The target is a DUF4286 family protein from Bacteroidales, possibly one domain of it.

Target sequence: MLAYNITFTMDYNVVNFWEQWIVQKFFPMMLETSLHSPKIFKVYTNATEQRIFTVQFLVESFSDYDSFQKDNEAAIIKQLAKTFGNDVVCFTSFIQEISLE

Starting antibody Fv, heavy chain (H:) then light chain (L:), each numbered sequentially: VH: QVQLQESGPGLVKPSETLSLTCTVSGYSYRKGSMLGWIRQPPGKGLEWIGSINQGELSLYNPSLKTRVTISVDTSKNQFSLKLSSVTAADTAVYYCARKVVKGSFVSDGEYEVEEIWGQGTMVTVSS VL: QSALTQPPSASGSPGQSVTISCTGTSSDAGDLYYVSWYQQHPGKAPKLMIYEVSKRPSGVPDRFSGSKSGNTASLTVSGLQAEDEADYYCSSLFSLGNPVFGGGTKLTVL

Computed backbone of the complex, before any changes:
């Protein structure tokens, strides 16, 4: 299994804006790429003023990831900064499942 | 020329399950498309029921969530609504809709939204 | 009542402009970042007129425009025509996966 993760960190008072953006713009556009099967995870933390969400997509191959990254990742980060300024920041990871048979 | 058509029984008895199918014709599969159900009681406003895409993102109206199932059959170009335990309050015109966001991340706001609704089907809940 | 408040009616004469408001009930301006507007003629399905506050789908005349100020979104119909007589609904999202429609505004062309 290969997955692409984006972890968003934001202040609690921009969560409604981020939720609207994620559903109305981000997911439709991400799902036009080779990435698929999105999941949203709420990341629990002791900080009462912060909200952290990890969005995960499945990736079929390293080639699909390379093409996605080349064509999309910088533009996603730029659009996030234009939409939210510094109110929402993210980091990304590309992960491979290691079988524990 | 994408078109949507709702089908299903126009009369449902109280406590039973309302079941509708939306058939999408002229369909070119779009992984990012959202497929949704909306209803409108006679003489009243619109109420969103829920939406799904084929990436398995399901979004449901919280007031209906415990009674609603939305599913997709890509081999038949259909998606369906099931609403359990219906009452007279569920009497409405039921619409299906398809929304596609076509765009590029490299272009700020240069994207198109295509949204097409079915003509609607009246469902009456009565004994 | 819905979380989006619209006036129940609006009216104008042919050629004039009419503005329909849509006000969120949350204290949070986030309620209106992705407002859509729908037009519905009697017996017909709704048609998307505006999305993302101010953008028009292909085929929608530019006399339909949208804007937002604070917690109020507005649909303006300029050069009013008889066929603009319809019900108009705003819509937005509340939390993940909770789209809400306003109560609707009946626009009458005098």
């Amino acid at each position: 299994m290969l997955a692409y993760n984006i972890t968003f960190t934001m202040d609690y008072n921009v969560v409604n804006f981020w939720e609207q953006w994620i559903v109305q713009k981000f997911f439709p556009m991400m799902l036009e790429t080779s990435l698929h099967s999105p999941k949203i995870f709420k990341v629990y933390t002791n900080a009462t003023e912060q909200r952290i969400f990890t969005v995960q997509f499945l990736v079929e191959s390293f080639s699909d990831y390379d093409s996605f990254q080349k064509d999309n990742e910088a533009a996603i980060i730029k659009q996030l900064a234009k939409t939210f300024g510094n109110d929402v920041v993210c980091f990304t990871s590309f992960i491979q499942e290691i079988s524990l048979e | 020329q994408v078109q949507l058509q709702e089908s299903g029984p126009g009369l449902v008895k109280p406590s039973e399950t309302l079941s509708l199918t939306c058939t999408v014709s002229g369909y070119s599969y779009r992984k990012g498309s959202m497929l949704g159900w909306i209803r409108q009681p006679p003489g009243k406003g619109l109420e969103w029921i829920g939406s799904i895409n084929q990436g398995e993102l399901s979004l449901y109206n919280p007031s209906l969530k415990t009674r609603v199932t939305i599913s997709v059959d890509t081999s038949k170009n259909q998606f369906s609504l099931k609403l359990s335990s219906v009452t007279a309050a569920d009497t409405a015109v039921y619409y299906c809709a398809r929304k596609v966001v076509k765009g590029s991340f490299v272009s700020d706001g240069e994207y198109e939204v295509e949204e097409i609704w079915g003509q609607g089907t009246m469902v009456t809940v009565s004994s | 009542q819905s979380a989006l408040t619209q006036p129940p009616s609006a009216s104008g004469s042919p050629g004039q402009s009419v503005t329909i408001s849509c006000t969120g009930t949350s204290s949070d301006a986030g309620d209106l970042y992705y407002v859509s507007w729908y037009q519905q003629h009697p017996g017909k399905a709704p048609k998307l007129m505006i999305y993302e506050v101010s953008k028009r789908p292909s085929g929608v005349p530019d006399r339909f425009s949208g804007s937002k100020s604070g917690n109020t979104a507005s649909l303006t119909v300029s050069g009013l025509q008889a066929e603009d007589e319809a019900d108009y609904y705003c819509s937005s999202l509340f939390s993940l996966g909770n789209p809400v429609f306003g109560g609707g505004t009946k626009l009458t062309v005098l």

Every structure here is a computer model, and every ranking is a prediction computed from such models, not a measurement of binding.

### Step 1: H:Asn53Phe + L:Phe94Leu

H:Asn53, in CDR-H2, only grazes target Leu31. L:Phe94, in CDR-L3, has no lasting contact with the target. With both substitutions, the design ranks far higher than the start and becomes the best design so far. H:Phe53 now rests against target Val23, Phe27, Pro28 and Leu31, while the backbone of L:Leu94 hydrogen-bonds to target Asn16. A likely reason is that an aromatic ring suits this greasy patch better than a small polar side chain.

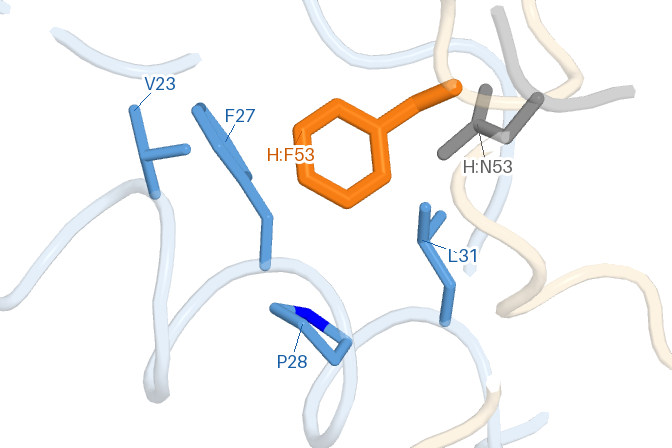
Close-up of H:Asn53Phe, with the old side chain in gray, the new one in orange and target Val23, Phe27, Pro28 and Leu31 in blue. Throughout, dashed lines are the polar contacts of just the one model drawn; a bond that most other predictions lack is treated as absent in the text.

### Step 2: H:Gly103Leu + L:Leu94Thr

H:Gly103, in CDR-H3, lies at the edge of target Met29. L:Leu94 makes the backbone bond to target Asn16. The pair ranks lower, so neither substitution is kept. H:Leu103 does gain contact with Met29, but nearby H:Phe105 loses target Phe26, Met30 and Gln79, and the backbone bond of L:Thr94 moves to Gln20. Bulk at 103 may crowd its neighbor.

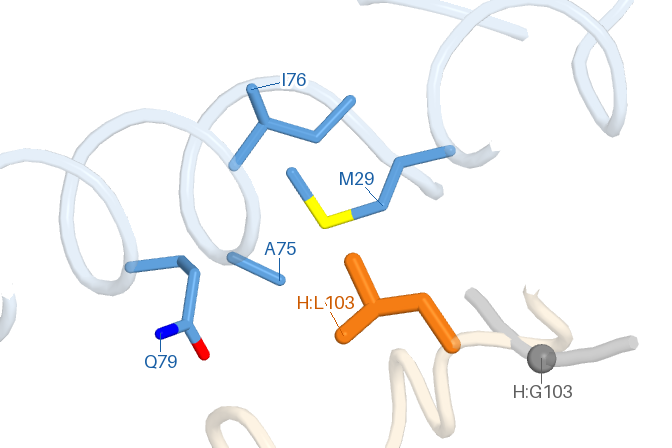
Close-up of H:Gly103Leu beside target Met29, Ala75, Ile76 and Gln79.

### Step 3: H:Phe105Trp + L:Tyr33Glu

H:Phe105, in CDR-H3, sits among target Phe26, Met29, Met30, Ala75, Ile76 and Gln79. L:Tyr33, in CDR-L1, touches Phe17 and Gln20 and bonds to Gln20 through its backbone. This version ranks higher than the best design so far and replaces it. H:Trp105 keeps most of its surroundings, exchanging Ala75 for Asn72. L:Glu33 keeps Phe17 and the backbone bond. Tryptophan's larger aromatic surface may help, though the step cannot separate it from the glutamate.

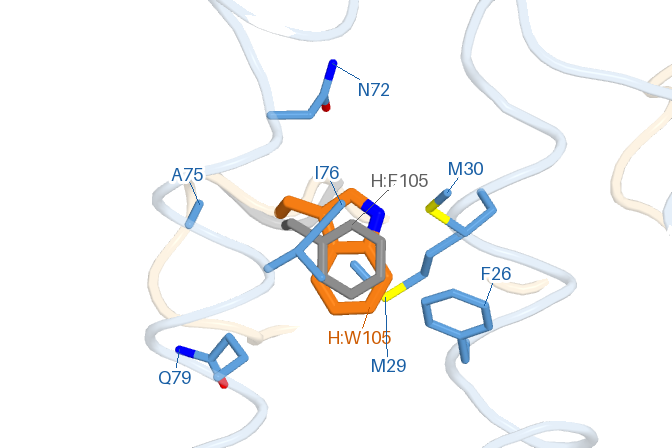
Close-up of H:Phe105Trp among target Phe26, Met29, Met30, Asn72, Ala75, Ile76 and Gln79.

### Step 4: H:Met34Ile + H:Gln54Gly + H:Lys99Arg + L:Asp31Gln

H:Met34 (CDR-H1) brushes target Val23, and H:Gln54 (CDR-H2) skims Leu31, Ser37 and Pro38. H:Lys99 (CDR-H3) hydrogen-bonds to Gln24, and the backbone of L:Asp31 (CDR-L1) bonds to Asn16 and Gln20. Together, the substitutions rank higher, and all of them are carried forward. H:Ile34 now meets Pro28 and H:Arg99 keeps the bond to Gln24, but L:Gln31 loses its backbone bonds and H:Gly54 touches little. With contacts both won and lost, the model offers no clear reason for the gain.

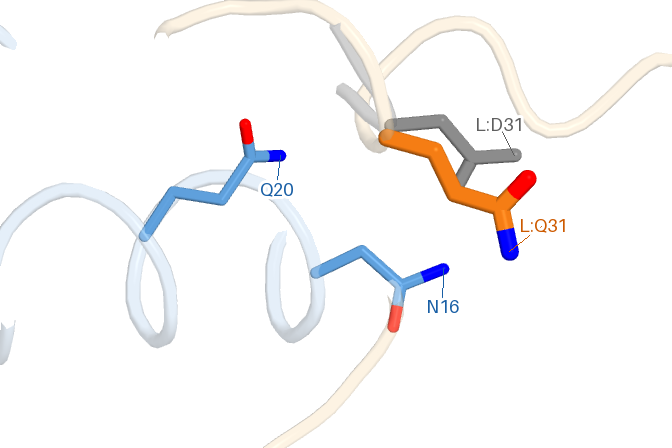
Close-up of L:Asp31Gln near target Asn16 and Gln20.

### Step 5: H:Gly54Ala + H:Gly109Ile

H:Gly54 lies lightly against target Leu31. H:Gly109, in CDR-H3, bonds through its backbone to Lys25. The new pair ranks far lower and is dropped. H:Ala54 gains firmer contact with Leu31, but H:Ile109 touches nothing steadily, and neighboring H:Asp108 loses its salt bridge with target Lys82. Replacing glycine with a bulky residue may disturb this loop.

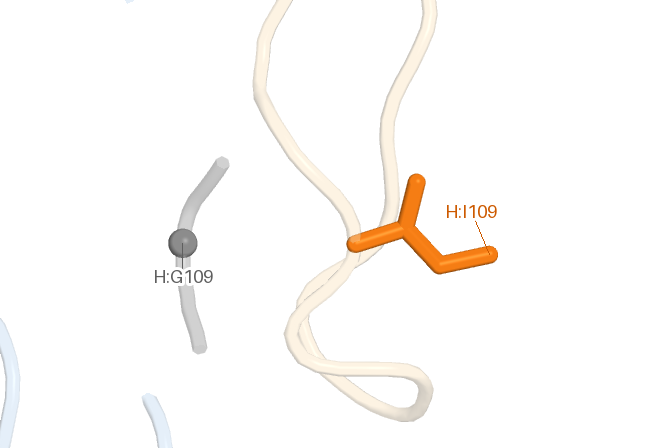
Close-up of H:Gly109Ile, with the old binder laid onto the new pose and no target residue close enough to be drawn.

### Step 6: H:Gly103Phe + L:Tyr34Trp

H:Gly103 again starts at the margin of target Met29. L:Tyr34, in CDR-L1, covers Gln20, Trp21 and Gln24 and has a backbone bond to Gln20. With larger rings at both positions, the design ranks lower, and the previous best stands. Yet contacts are added: H:Phe103 reaches Met29, Ala75 and Gln79, and L:Trp34 extends to Phe17 and Lys25. Meanwhile H:Trp105 gives up Phe26 and Met30, so crowding is a plausible cause.

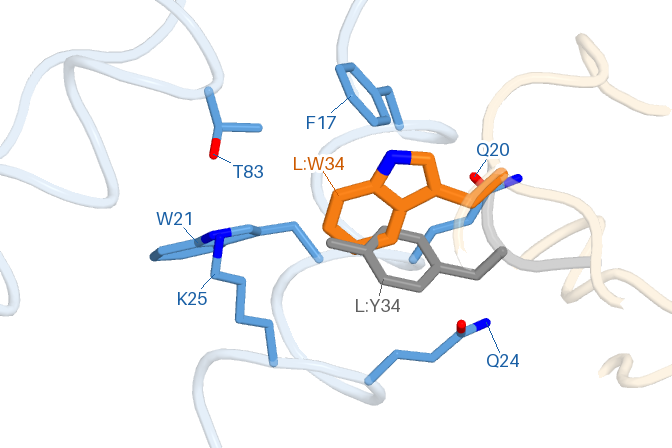
Close-up of L:Tyr34Trp with target Phe17, Gln20, Trp21, Gln24 and Lys25 nearby.

### Step 7: H:Glu56Gly + L:Leu93Ser

H:Glu56, in CDR-H2, hydrogen-bonds to target Ser37. L:Leu93, in CDR-L3, presses on Gln20 and Val23. Trimming both makes the design rank lower, and neither change is retained. H:Gly56 has no stable contact, and L:Ser93 merely grazes Gln20. The smaller residues probably leave both spots poorly filled, though the step cannot say which loss matters more.

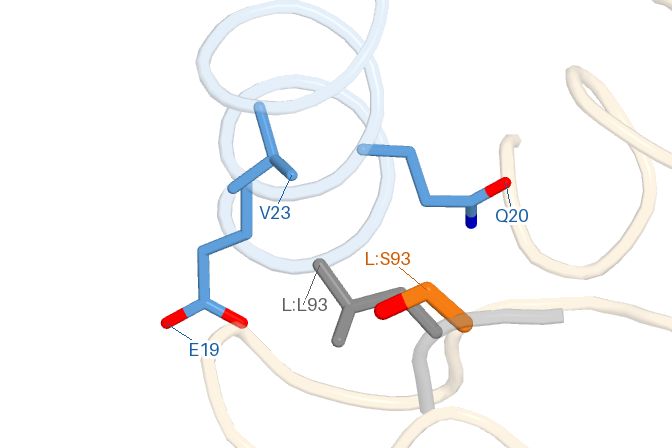
Close-up of L:Leu93Ser near target Glu19, Gln20 and Val23.

### Step 8: H:Leu59Ala + H:Arg99Tyr + L:Gly30Ser + L:Leu94Tyr

H:Leu59 (CDR-H2) leans on target Val23, and H:Arg99 hydrogen-bonds to Gln24. L:Gly30 (CDR-L1) bonds to Gln20 through its backbone, while L:Leu94 lightly meets Asn16 and Glu19. This combination ranks lower and is set aside. H:Tyr99 contacts Gln24 and Pro28, and L:Ser30 and L:Tyr94 behave much like their predecessors. H:Ala59, however, no longer reaches Val23, perhaps because alanine is too short.

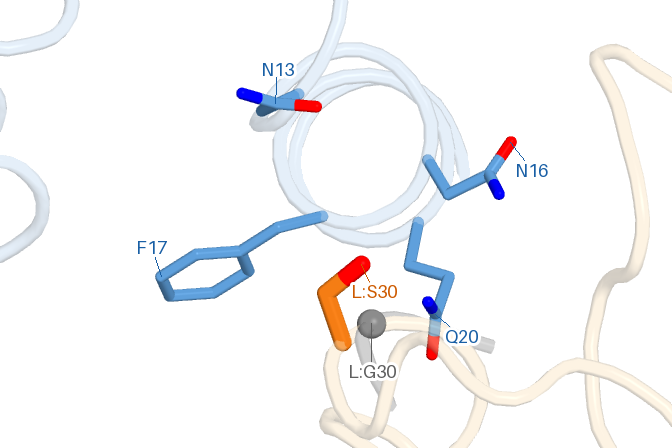
Close-up of L:Gly30Ser near target Asn13, Asn16, Phe17 and Gln20.

### Step 9: H:Phe53Asn + H:Glu114Arg + L:Gln31Leu + L:Leu32Ser

H:Phe53 lies on target Val23. H:Glu114, in CDR-H3, is clear of the target, while L:Gln31 and L:Leu32, in CDR-L1, have only faint contact around Gln20. The result ranks far lower, leaving the best design so far unchanged. The side chain of H:Asn53 bonds to the backbone of Val23, but the aromatic surface is gone, which may weaken the fit to this greasy patch. The salt bridge from H:Asp108 to Lys82 disappears too, so the fault cannot be pinned on one substitution.

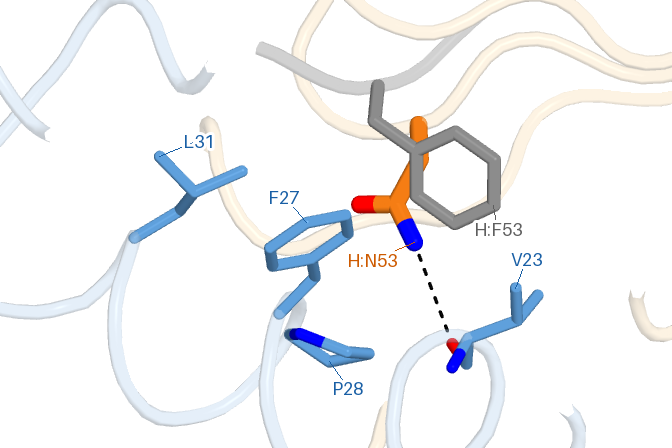
Close-up of H:Phe53Asn near target Val23, Phe27, Pro28 and Leu31.

### Step 10: H:Gly32Leu + L:Tyr34Gly

H:Gly32, in CDR-H1, makes a backbone bond to target Glu32. L:Tyr34 still covers Gln20, Trp21 and Gln24. Changed together, they rank far lower, and the best design so far keeps its glycine and tyrosine. H:Leu32 loses its bond, H:Arg30 loses its salt bridge with Glu32, and L:Gly34 retains only a backbone bond, now to Gln24. Having no side chain, glycine likely leaves the surface around Trp21 uncovered.

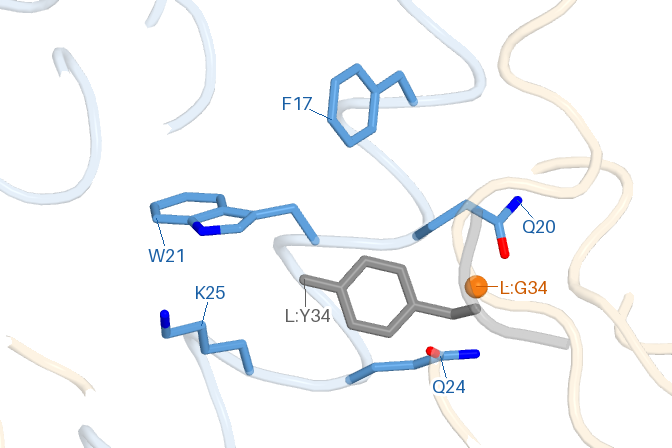
Close-up of L:Tyr34Gly with target Phe17, Gln20, Trp21, Gln24 and Lys25.

### Step 11: L:Gly30Gln + L:Tyr34Phe

L:Gly30 offers only its backbone bond to target Gln20. L:Tyr34 combines a similar bond with contacts to Gln20, Trp21 and Gln24. This pair ranks higher and becomes the best design so far. L:Gln30 keeps the backbone bond and also reaches Phe17, while L:Phe34 preserves the tyrosine's contacts. Glutamine's added length may explain part of the gain; the separate effect of removing the tyrosine hydroxyl is unknown.

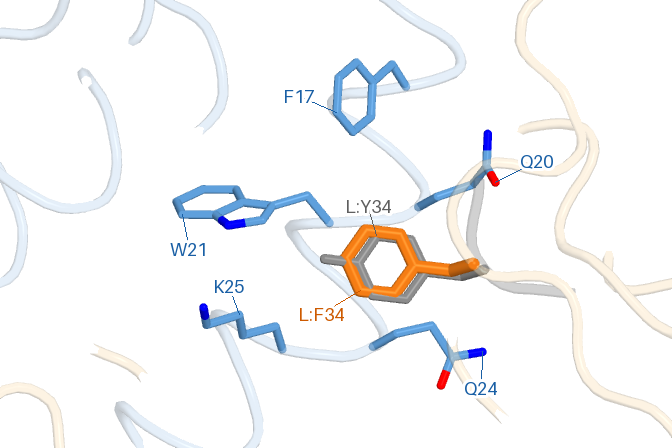
Close-up of L:Tyr34Phe with target Phe17, Gln20, Trp21, Gln24 and Lys25.

### Step 12: H:Leu57Val + H:Val101Ala

H:Leu57, in CDR-H2, touches target Phe27 and Pro38. H:Val101, in CDR-H3, sits against Pro28. The shortened pair ranks lower and is not adopted. H:Val57 holds on to Pro38 but loses Phe27, and H:Ala101 has only a weak hold on Pro28. Less greasy surface is the probable reason.

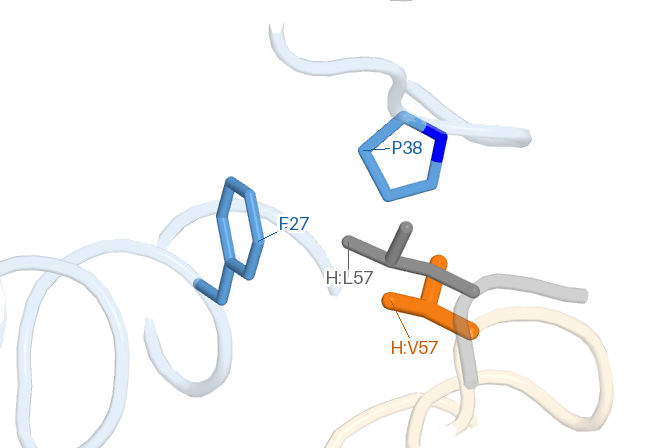
Close-up of H:Leu57Val beside target Phe27 and Pro38.

### Step 13: H:Trp105Phe + H:Val106Ala + L:Gln30Gly + L:Glu33Lys

H:Trp105 spans target Phe26, Met29, Met30, Asn72, Ile76 and Gln79, with H:Val106 loosely placed by Asp71 and Ala75. L:Gln30 and L:Glu33 both meet Phe17 and make backbone bonds to Gln20. The four substitutions rank lower together, so all are discarded. H:Phe105 loses Asn72 and Gln79, L:Gly30 loses Phe17, and L:Lys33 keeps its contacts. The smaller ring at 105 may contribute, but its share cannot be isolated.

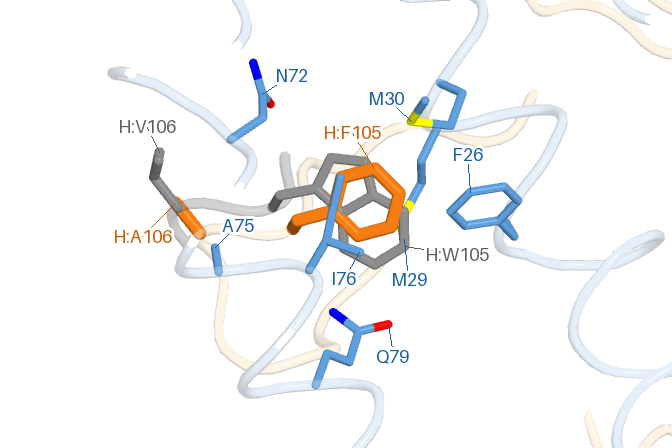
Close-up of H:Trp105Phe and H:Val106Ala among target Phe26, Met29, Met30, Asn72, Ala75, Ile76 and Gln79.

### Step 14: H:Gly103Phe + H:Asp108Lys

H:Gly103 is at the fringe of target Met29. H:Asp108, in CDR-H3, hydrogen-bonds to Gln79 and forms a salt bridge with Lys82. Substituting both ranks far lower, and the aspartate and glycine remain. H:Phe103 gains Met29, but H:Lys108 contacts only Ala75. A positive charge cannot pair with Lys82, which likely hurts.

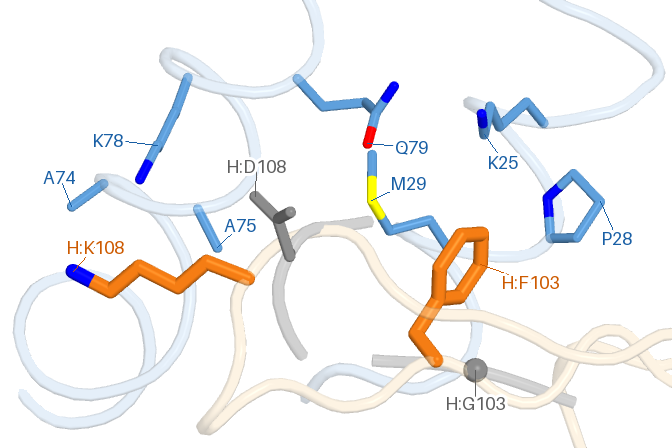
Close-up of H:Asp108Lys and H:Gly103Phe near target Lys25, Pro28, Met29, Ala74, Ala75, Lys78 and Gln79.

### Step 15: H:Gly54Asn + H:Leu57Gln + L:Leu93Val + L:Ser95Thr

H:Gly54 and L:Ser95 (CDR-L3) have slight contact with target Leu31 and Glu19 respectively. H:Leu57 covers Phe27 and Pro38, and L:Leu93 covers Gln20 and Val23. The set ranks far lower and goes no further. H:Gln57 bonds to the backbone of Pro38 but loses Phe27; L:Val93 shifts to Gln24. Polar glutamine is probably a poorer partner for Phe27 than leucine.

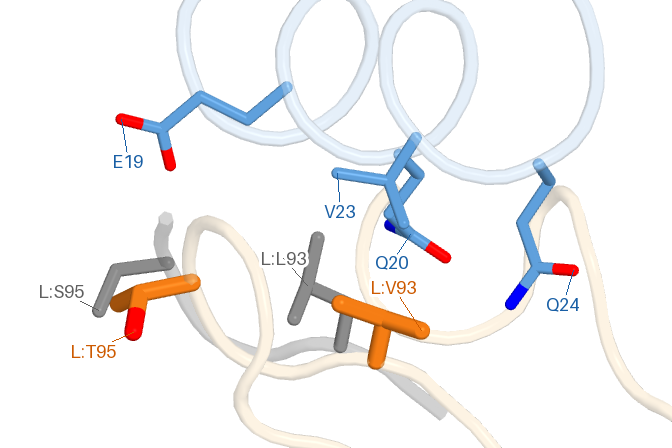
Close-up of L:Leu93Val and L:Ser95Thr near target Glu19, Gln20, Val23 and Gln24.

### Step 16: H:Ile34Leu + L:Phe34Asp

H:Ile34, in CDR-H1, rests on target Pro28. L:Phe34 covers Gln20, Trp21 and Gln24. This pair ranks far lower, so both original residues stay. H:Leu34 loses Pro28, and L:Asp34 keeps its backbone bond to Gln20 but no longer meets Trp21. A small charged side chain is likely a poor match for that aromatic neighbor.

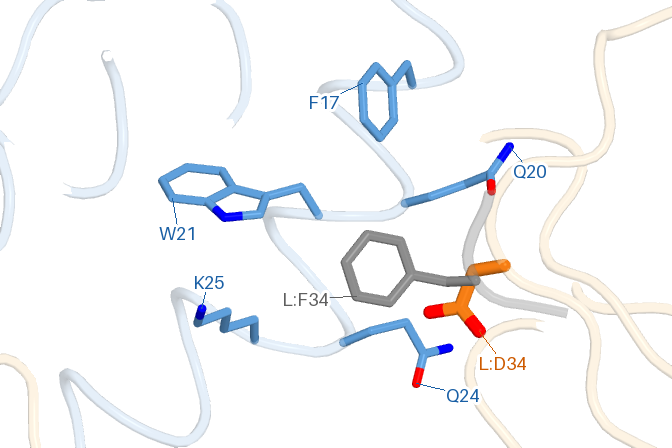
Close-up of L:Phe34Asp with target Phe17, Gln20, Trp21, Gln24 and Lys25.

### Step 17: H:Ser104Thr + L:Leu32Phe

H:Ser104, in CDR-H3, and L:Leu32, in CDR-L1, have marginal contact with target Met29 and Gln20 respectively. The design ranks lower, and neither substitution is accepted. Both new residues touch the target as lightly as before, yet L:Gln30 loses Phe17 and its bond to Gln20, while L:Gln31 gains bonds to Asn13 and Asn16. The larger ring at L:32 may shift its loop, but the contacts do not settle the matter.

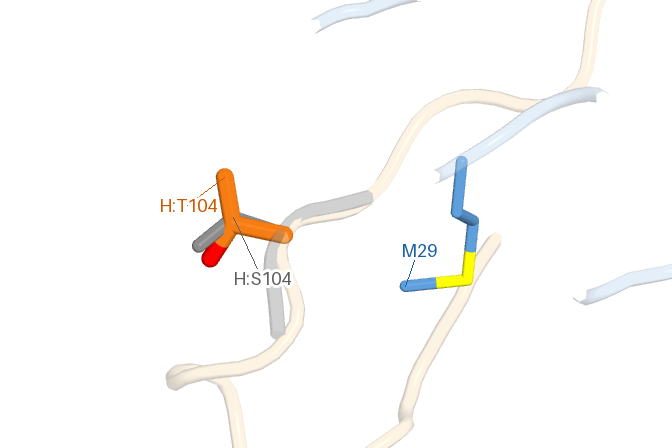
Close-up of H:Ser104Thr beside target Met29.

### The final design

The best design overall is the one from step 11, predicted to rank far higher than the start.

Final sequence: VH: QVQLQESGPGLVKPSETLSLTCTVSGYSYRKGSILGWIRQPPGKGLEWIGSIFGGELSLYNPSLKTRVTISVDTSKNQFSLKLSSVTAADTAVYYCARRVVKGSWVSDGEYEVEEIWGQGTMVTVSS VL: QSALTQPPSASGSPGQSVTISCTGTSSDAQQLEFVSWYQQHPGKAPKLMIYEVSKRPSGVPDRFSGSKSGNTASLTVSGLQAEDEADYYCSSLLSLGNPVFGGGTKLTVL

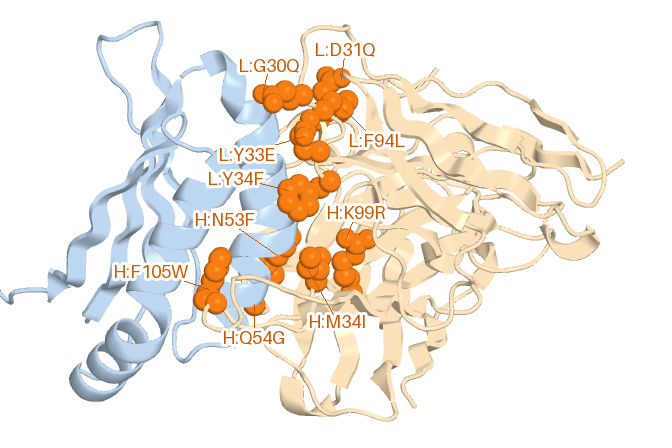
The whole final complex, with the target in pale blue, the binder in pale orange and the side chains that differ from the start as orange spheres.

### What this target wants from a binder

Every step combines substitutions, so these lessons are what the predictions favor, not proven effects of single residues.

The target's greasy helical surface favors matching side chains. At H:53, phenylalanine is favored over asparagine in both directions tried. At H:105, tryptophan is favored over phenylalanine, also in both directions. Leucine looks best at H:57, H:59 and L:93, where every shorter or more polar replacement ranks lower. At L:34, keep a mid-sized aromatic: phenylalanine is in the best design, while tryptophan, glycine and aspartate all accompany losses.

Charge matters at the rim. H:Asp108 faces target Lys82, and designs that lose this salt bridge rank far lower; avoid a positive charge there. H:Arg30 pairs with target Glu32, and H:Glu56 bonds to Ser37. At L:30, glutamine is favored over glycine.

Finally, bulk is not always welcome. Leucine or phenylalanine at H:103 gains contacts yet never accompanies a better rank, and the glycines at H:32, H:54 and H:109 also seem best left alone.